The starting design is a nanobody modelled against a HigA-family addiction module antidote protein from unclassified Betaproteobacteria.

Target sequence: MKSLRDPKRKPAHPGEVLREDVMPALGMTQGEFAKCLGVDRLSVSELLHGKRALSADVAVRIGRLTNLN

Starting nanobody: QVQLVESGGGLVQAGGTLKLSCAASGSTSSIAYMAWYRQAPGKQRELVASILNTGKAKYADSVKGRFTISKDNAENTLYLRMNSLKPEDTAVYYCKATTITPREAYLYWGQGTQVTVSS

Backbone model:
Amino acid sequence: MKSLRDPKRKPAHPGEVLREDVMPALGMTQGEFAKCLGVDRLSVSELLHGKRALSADVAVRIGRLTNLN
Amino acid sequence: QVQLVESGGGLVQAGGTLKLSCAASGSTSSIAYMAWYRQAPGKQRELVASILNTGKAKYADSVKGRFTISKDNAENTLYLRMNSLKPEDTAVYYCKATTITPREAYLYWGQGTQVTVSS
Repeated sequence: MKSLRDPKRKPAHPGEVLREDVMPALGMTQGEFAKCLGVDRLSVSELLHGKRALSADVAVRIGRLTNLN
Repeated sequence: QVQLVESGGGLVQAGGTLKLSCAASGSTSSIAYMAWYRQAPGKQRELVASILNTGKAKYADSVKGRFTISKDNAENTLYLRMNSLKPEDTAVYYCKATTITPREAYLYWGQGTQVTVSS
């Protein structure tokens, strides 16, 4: 089994994925995203720029927005 | 671990149609986002279309109205139906999938499939 360093898989901070992929796919601004997640805009900004970890509560809410289990 | 395998590329005349497939296998339940990208020689890889598990799709302006992205969640297969193909659509097309957990995210890319549109 290949490790997490498989060249066709790249680890990324969850904030990068949210900023670059998920939010554009949802069609949301940072403000709209913050509102949907029930957190303030600073917390969202910090998450999206890698300055804050993705908490379990926020991860659940993102799962609802993206239809994840 | 997620593996992505593209297929369906080839040579087609301008105005023609192709359907690309990307089969995802492995630990697919945490995939939040899938997309098609393309890269023409000498150019940066660009987003063509994206889709969420909800079915919500977005398209690059250059392909809007001509290309359709879809996903079969039961078979974990992403599709791109490309109609009215133009020579400028010539590129290697890549499948991308993104997984998210509270601690980490991973970006997965397929090997690419060549699409060549002749005039």

Numbering runs sequentially along each chain, without an antibody scheme. The nanobody's CDR3 lies along the target strand from R9 to A12 and reaches the helix carrying V17 and D21. CDR1 and CDR2 cover target A25, L26 and the stretch from T66 to L68. Target D21 meets binder Y33, K96 and T98.

All structures and outcomes here are computed predictions, with no binding measurements behind them. Each variant makes one substitution in the reference, the best nanobody so far.

Q: What does Y108F, at the end of CDR3, do?

A: It is predicted to be neutral. Tyrosine rests against target R9, whereas phenylalanine, lacking the hydroxyl, holds no consistent contact. That interaction seems to contribute little here, and the starting design remains the reference.

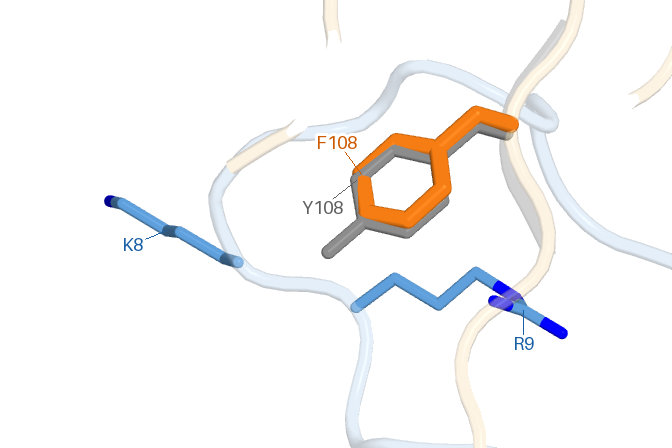
Y108F, with the old side chain in gray, the new one in orange and target K8 and R9 in blue. The close-ups each come from a single predicted structure, whose polar contacts are dashed; a bond that most other predictions lack is treated as absent in the text.

Q: How does T98K in CDR3 fare?

A: It comes out far behind in the prediction. Threonine sits against target V17 and hydrogen-bonds to D21. Lysine might seem a natural partner for aspartate, but the nanobody can no longer be placed reliably, suggesting too little room for a long side chain.

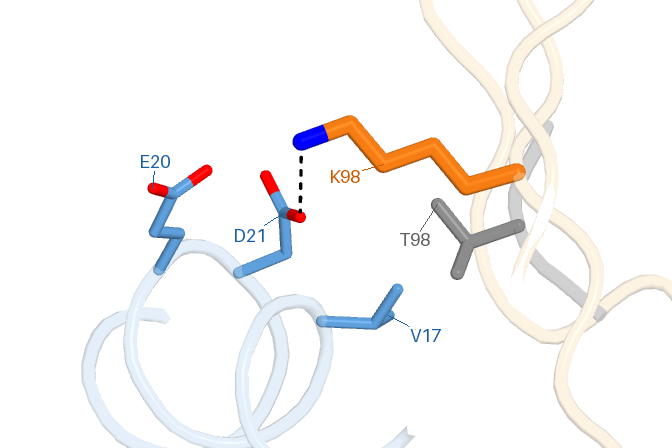
T98K beside target V17, E20 and D21.

Q: What follows from N53T in CDR2?

A: The substitution is predicted to be deleterious. Asparagine lies against target N67, and with threonine the binding arrangement becomes uncertain. A side chain that branches close to the backbone may fit this spot less well.

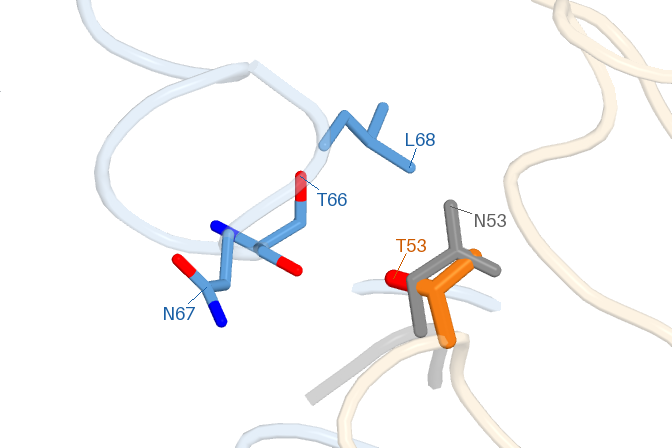
N53T with target T66, N67 and L68.

Q: How does L107F in CDR3 compare with the reference?

A: It comes out ahead in the prediction. Leucine only grazes target R9, A12, V17 and D21, while phenylalanine settles against A12, E16 and V17. The broader ring probably fills the space between strand and helix more completely. L107F is carried forward in the new reference.

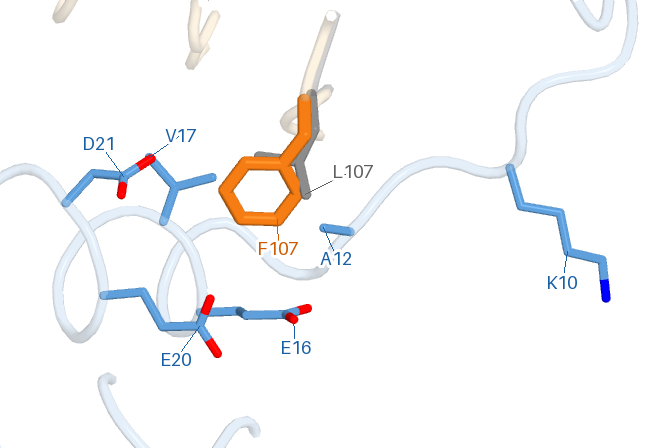
L107F among target K10, A12, E16, V17, E20 and D21.

Q: What is the effect of Y33I in CDR1?

A: The predicted effect is strongly deleterious. Tyrosine lies across target D21 and A25, a helical turn apart, and isoleucine leaves no dependable model of the complex. A short, branched group probably cannot replace the flat ring.

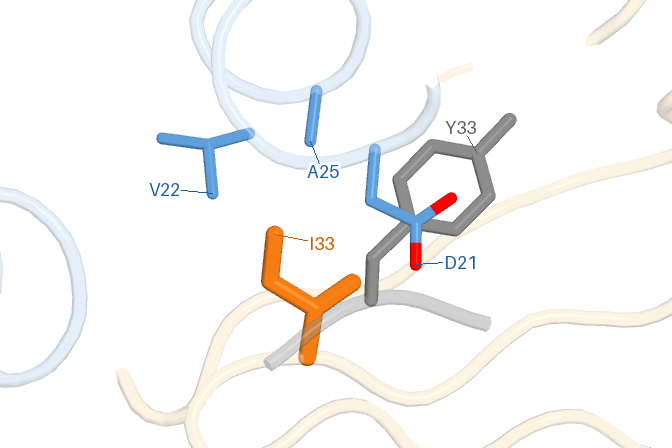
Y33I near target D21, V22 and A25.

Q: What happens with Y106F in CDR3?

A: This variant comes out level in the prediction and is not kept. Both rings lie along target R9, K10 and P11, so the hydroxyl appears dispensable.

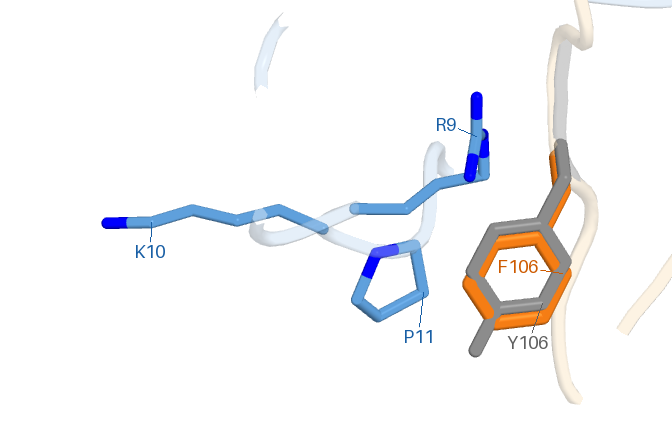
Y106F alongside target R9, K10 and P11.

Q: Where does K56D, a charge reversal in CDR2, leave the design?

A: It falls behind in the prediction. Lysine leans on target L26, whereas aspartate only brushes A25 and L26. Since these neighbours are nonpolar, losing lysine's long hydrocarbon stem may matter more than reversing its charge.

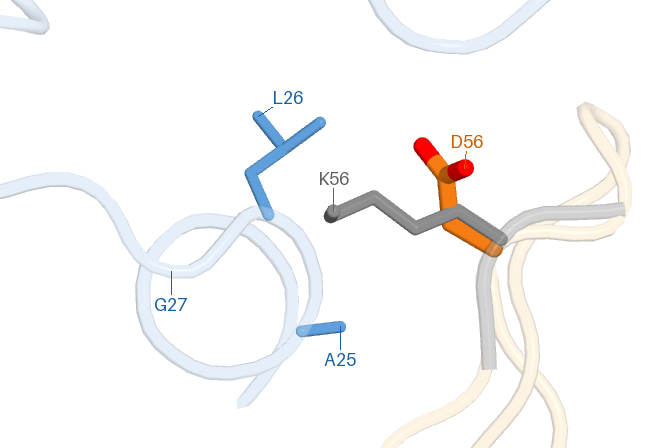
K56D with target A25, L26 and G27.

Q: What does T98V do in CDR3?

A: It is predicted to be deleterious. Valine has nearly threonine's shape and still touches target V17 and D21, but cannot form the hydrogen bond to D21. That loss is a likely cause, although other contacts rearrange too, with binder I100 leaving target P14 and L18.

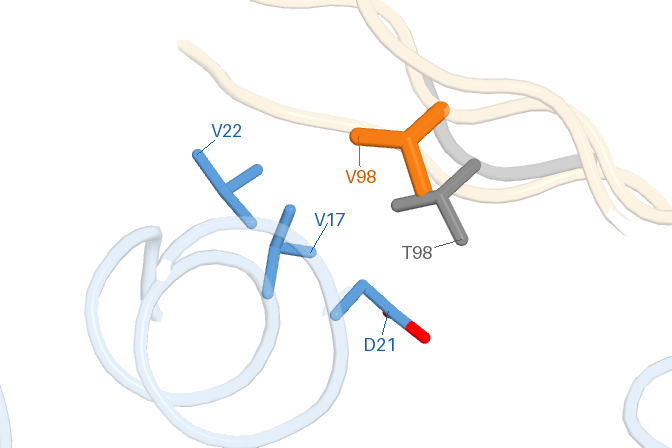
T98V next to target V17, D21 and V22.

Q: How does the CDR2 substitution T54L turn out?

A: The variant trails the reference in the prediction. Threonine contacts target T66 at the end of a helix, while leucine meets the loop residue N67 instead. The larger, nonpolar side chain may be a poorer match for this polar edge.

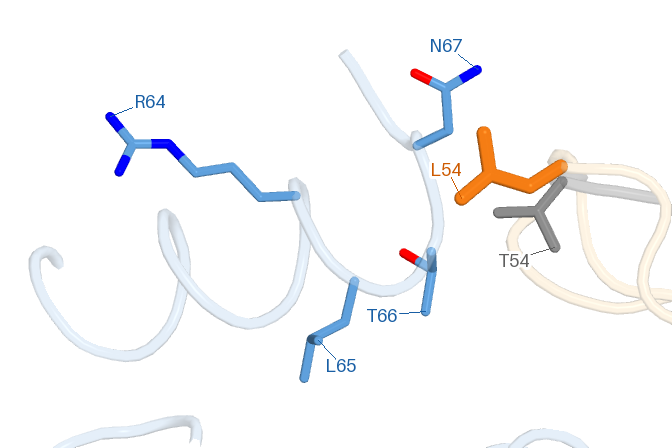
T54L with target R64, L65, T66 and N67.

Q: What comes of T99V in CDR3?

A: It comes out behind in the prediction. Either residue only skims target V17, so the local contacts do not explain the result. Elsewhere, binder F107 loses target A12 and binder Y94 picks up target L4, which could reflect an indirect effect on how the loop sits.

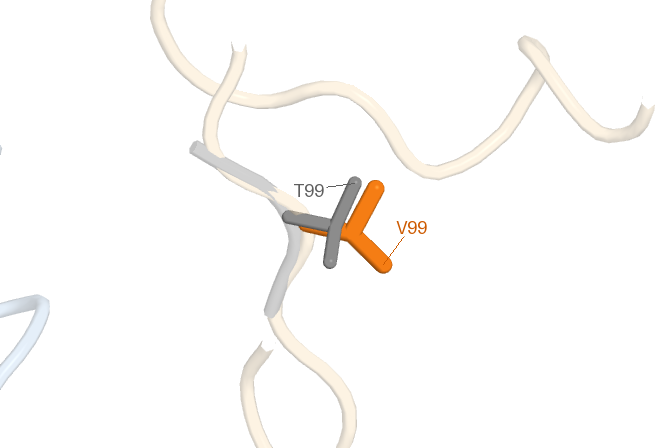
T99V, with no target residue near enough to be drawn.

Q: How does Y33L in CDR1 fare?

A: It lands far behind in the prediction. Leucine still reaches target D21 but gives up tyrosine's contact with A25. A new hydrogen bond from binder K56 to the backbone of target L26 does not compensate, suggesting that the ring's coverage of the helix matters.

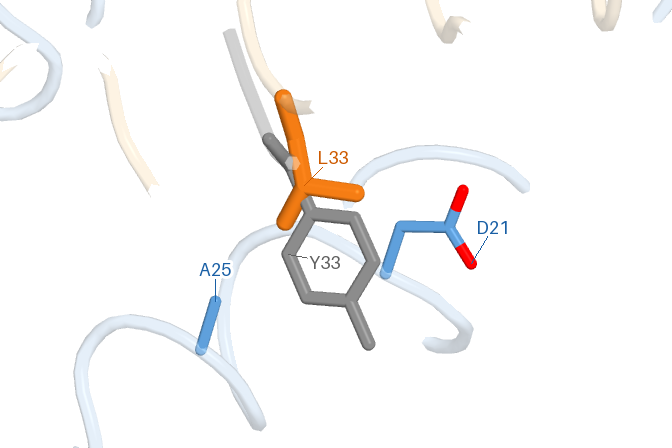
Y33L beside target D21 and A25.

Q: What is predicted for S29D in CDR1?

A: The predicted effect is neutral, and the reference keeps serine. Both residues make only glancing contact with target L68, so the added charge probably sits too far toward the rim to matter.

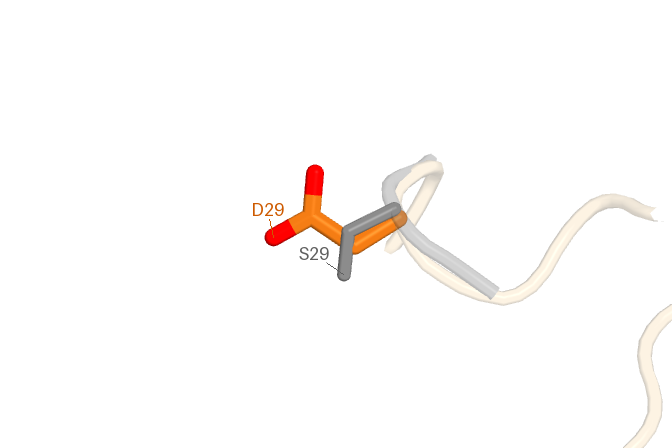
S29D, with no target residue within drawing range.

Q: How does Y106L in CDR3 compare?

A: It is predicted to be deleterious. Leucine retains target P11 but loses R9 and K10, and other shifts include binder T54 parting from target T66. Reduced coverage of the strand is a plausible cause.

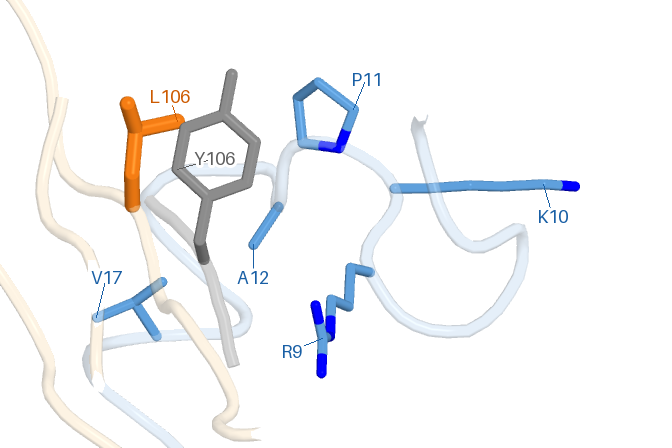
Y106L with target R9, K10, P11, A12 and V17.

Q: What happens with Y33N in CDR1?

A: The prediction puts it far behind. Where tyrosine spans target D21 and A25, asparagine yields no trustworthy placement of the nanobody. A small polar group thus joins isoleucine and leucine as a poor substitute, pointing to a need for tyrosine's ring, its hydroxyl or both.

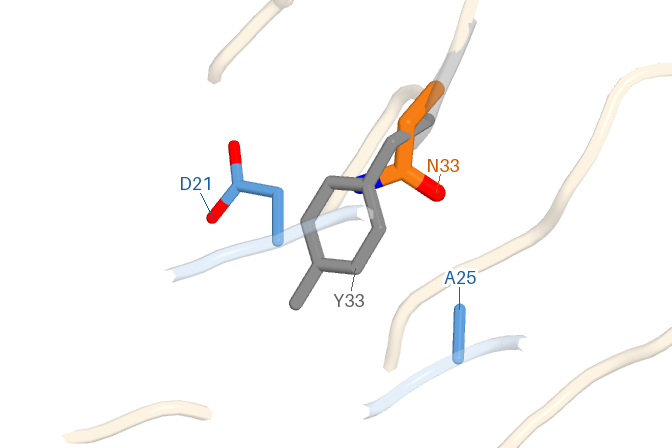
Y33N near target D21 and A25.

Q: What is the effect of L52W in CDR2?

A: It is predicted to be strongly deleterious. Leucine nestles against target A25 and L26, and with tryptophan the complex has no well-defined arrangement. This small hydrophobic patch probably cannot accommodate the bulky indole.

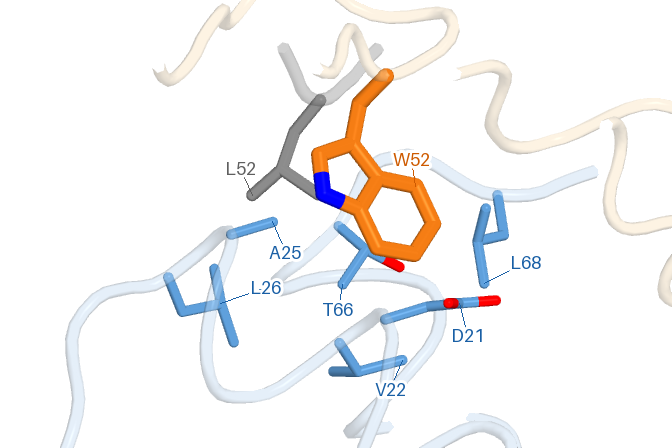
L52W among target D21, V22, A25, L26, T66 and L68.

Q: Where does P102S in CDR3 leave the design?

A: It stays about even in the prediction, and proline is retained. Proline rests on target A59, while serine lightly touches P14, L54 and A59. Neither proline's rigidity nor its closer contact appears essential.

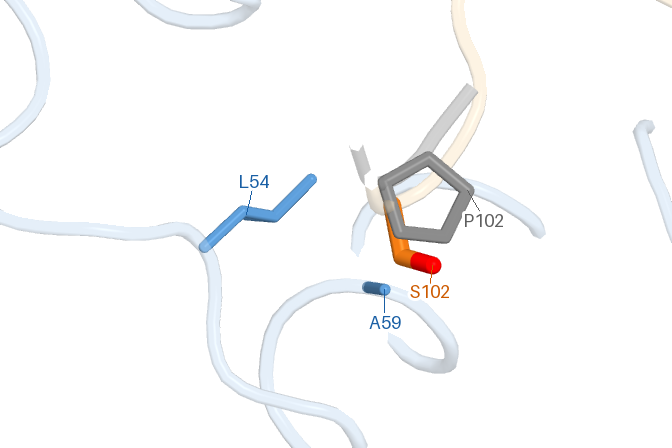
P102S with target L54 and A59.

Q: What does Y106V do in CDR3?

A: It is predicted to be beneficial. Valine keeps target R9 and P11 while releasing K10. Its neighbours gain contacts: binder E104 forms a salt bridge with target R9, binder A105 meets target P14, and binder F107 reaches target D21. Valine favors an extended backbone more than leucine does and is more compact than either aromatic ring, so it may seat this segment better along the target strand. Y106V joins L107F in the reference.

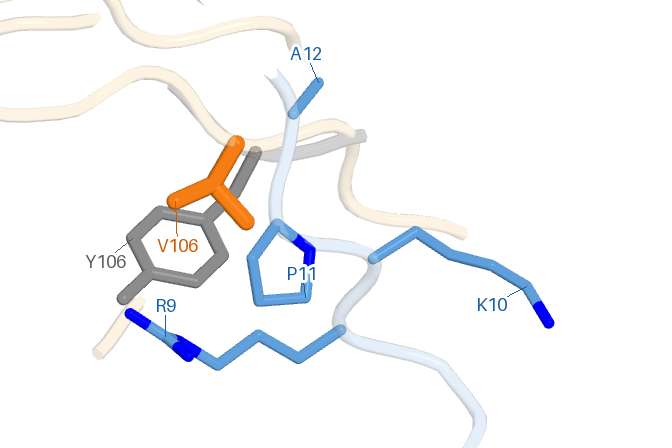
Y106V alongside target R9, K10, P11 and A12.

Q: How does F107E in CDR3 turn out?

A: It comes out far behind in the prediction. In the reference, phenylalanine contacts target K10, A12, E16, V17, E20 and D21, and its backbone hydrogen-bonds to that of K10. Glutamate loses this packing and puts a negative charge near target D21. The nanobody shifts, and its I100 leaves target P14 and L18. Repulsion and loss of the ring probably both contribute.

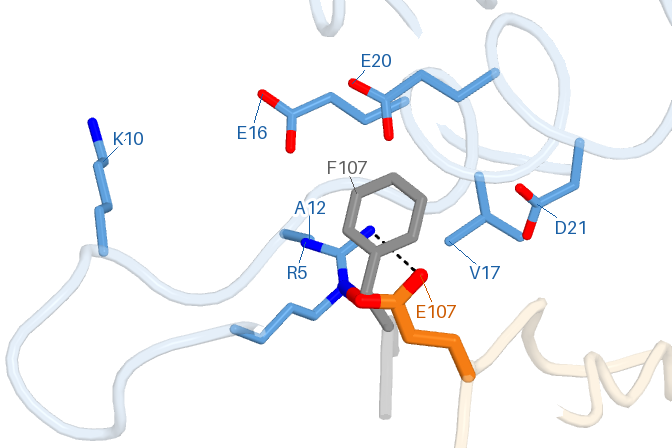
F107E with target R5, K10, A12, E16, V17, E20 and D21.

The best design overall carries Y106V and L107F. It comes out far ahead of the start in the prediction, with moderate confidence in the modelled interface.

Final nanobody: QVQLVESGGGLVQAGGTLKLSCAASGSTSSIAYMAWYRQAPGKQRELVASILNTGKAKYADSVKGRFTISKDNAENTLYLRMNSLKPEDTAVYYCKATTITPREAVFYWGQGTQVTVSS

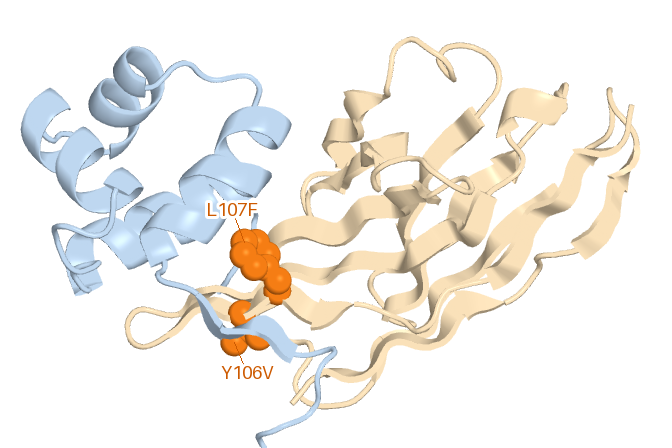
The final complex, with the target in pale blue, the binder in pale orange and the Y106V and L107F side chains as orange spheres.

The predictions favor a binder whose CDR3 runs along the target's strand and covers the adjoining helix. In the final model, binder A105, F107 and W109 make backbone hydrogen bonds with target A12, K10 and K8, respectively. Of the side chains tried, compact valine suits binder position 106 best, and phenylalanine suits 107, over target A12 and V17.

Around target D21, the favored binder keeps tyrosine at 33 and a small hydrogen-bonding threonine at 98, alongside the K96 salt bridge, whose contribution is untested. In CDR2, it keeps a medium-sized hydrophobic residue at 52, the polar N53 and T54, and lysine at 56. Threonine is also preferred to valine at 99, despite little direct contact. Binder positions 29, 102 and 108 tolerate the substitutions tried.

The changes to avoid most, according to the predictions, are a smaller nonaromatic residue at 33, a bulky ring at 52, a long charged side chain at 98, and a negative charge at 107 facing the target's acidic helix.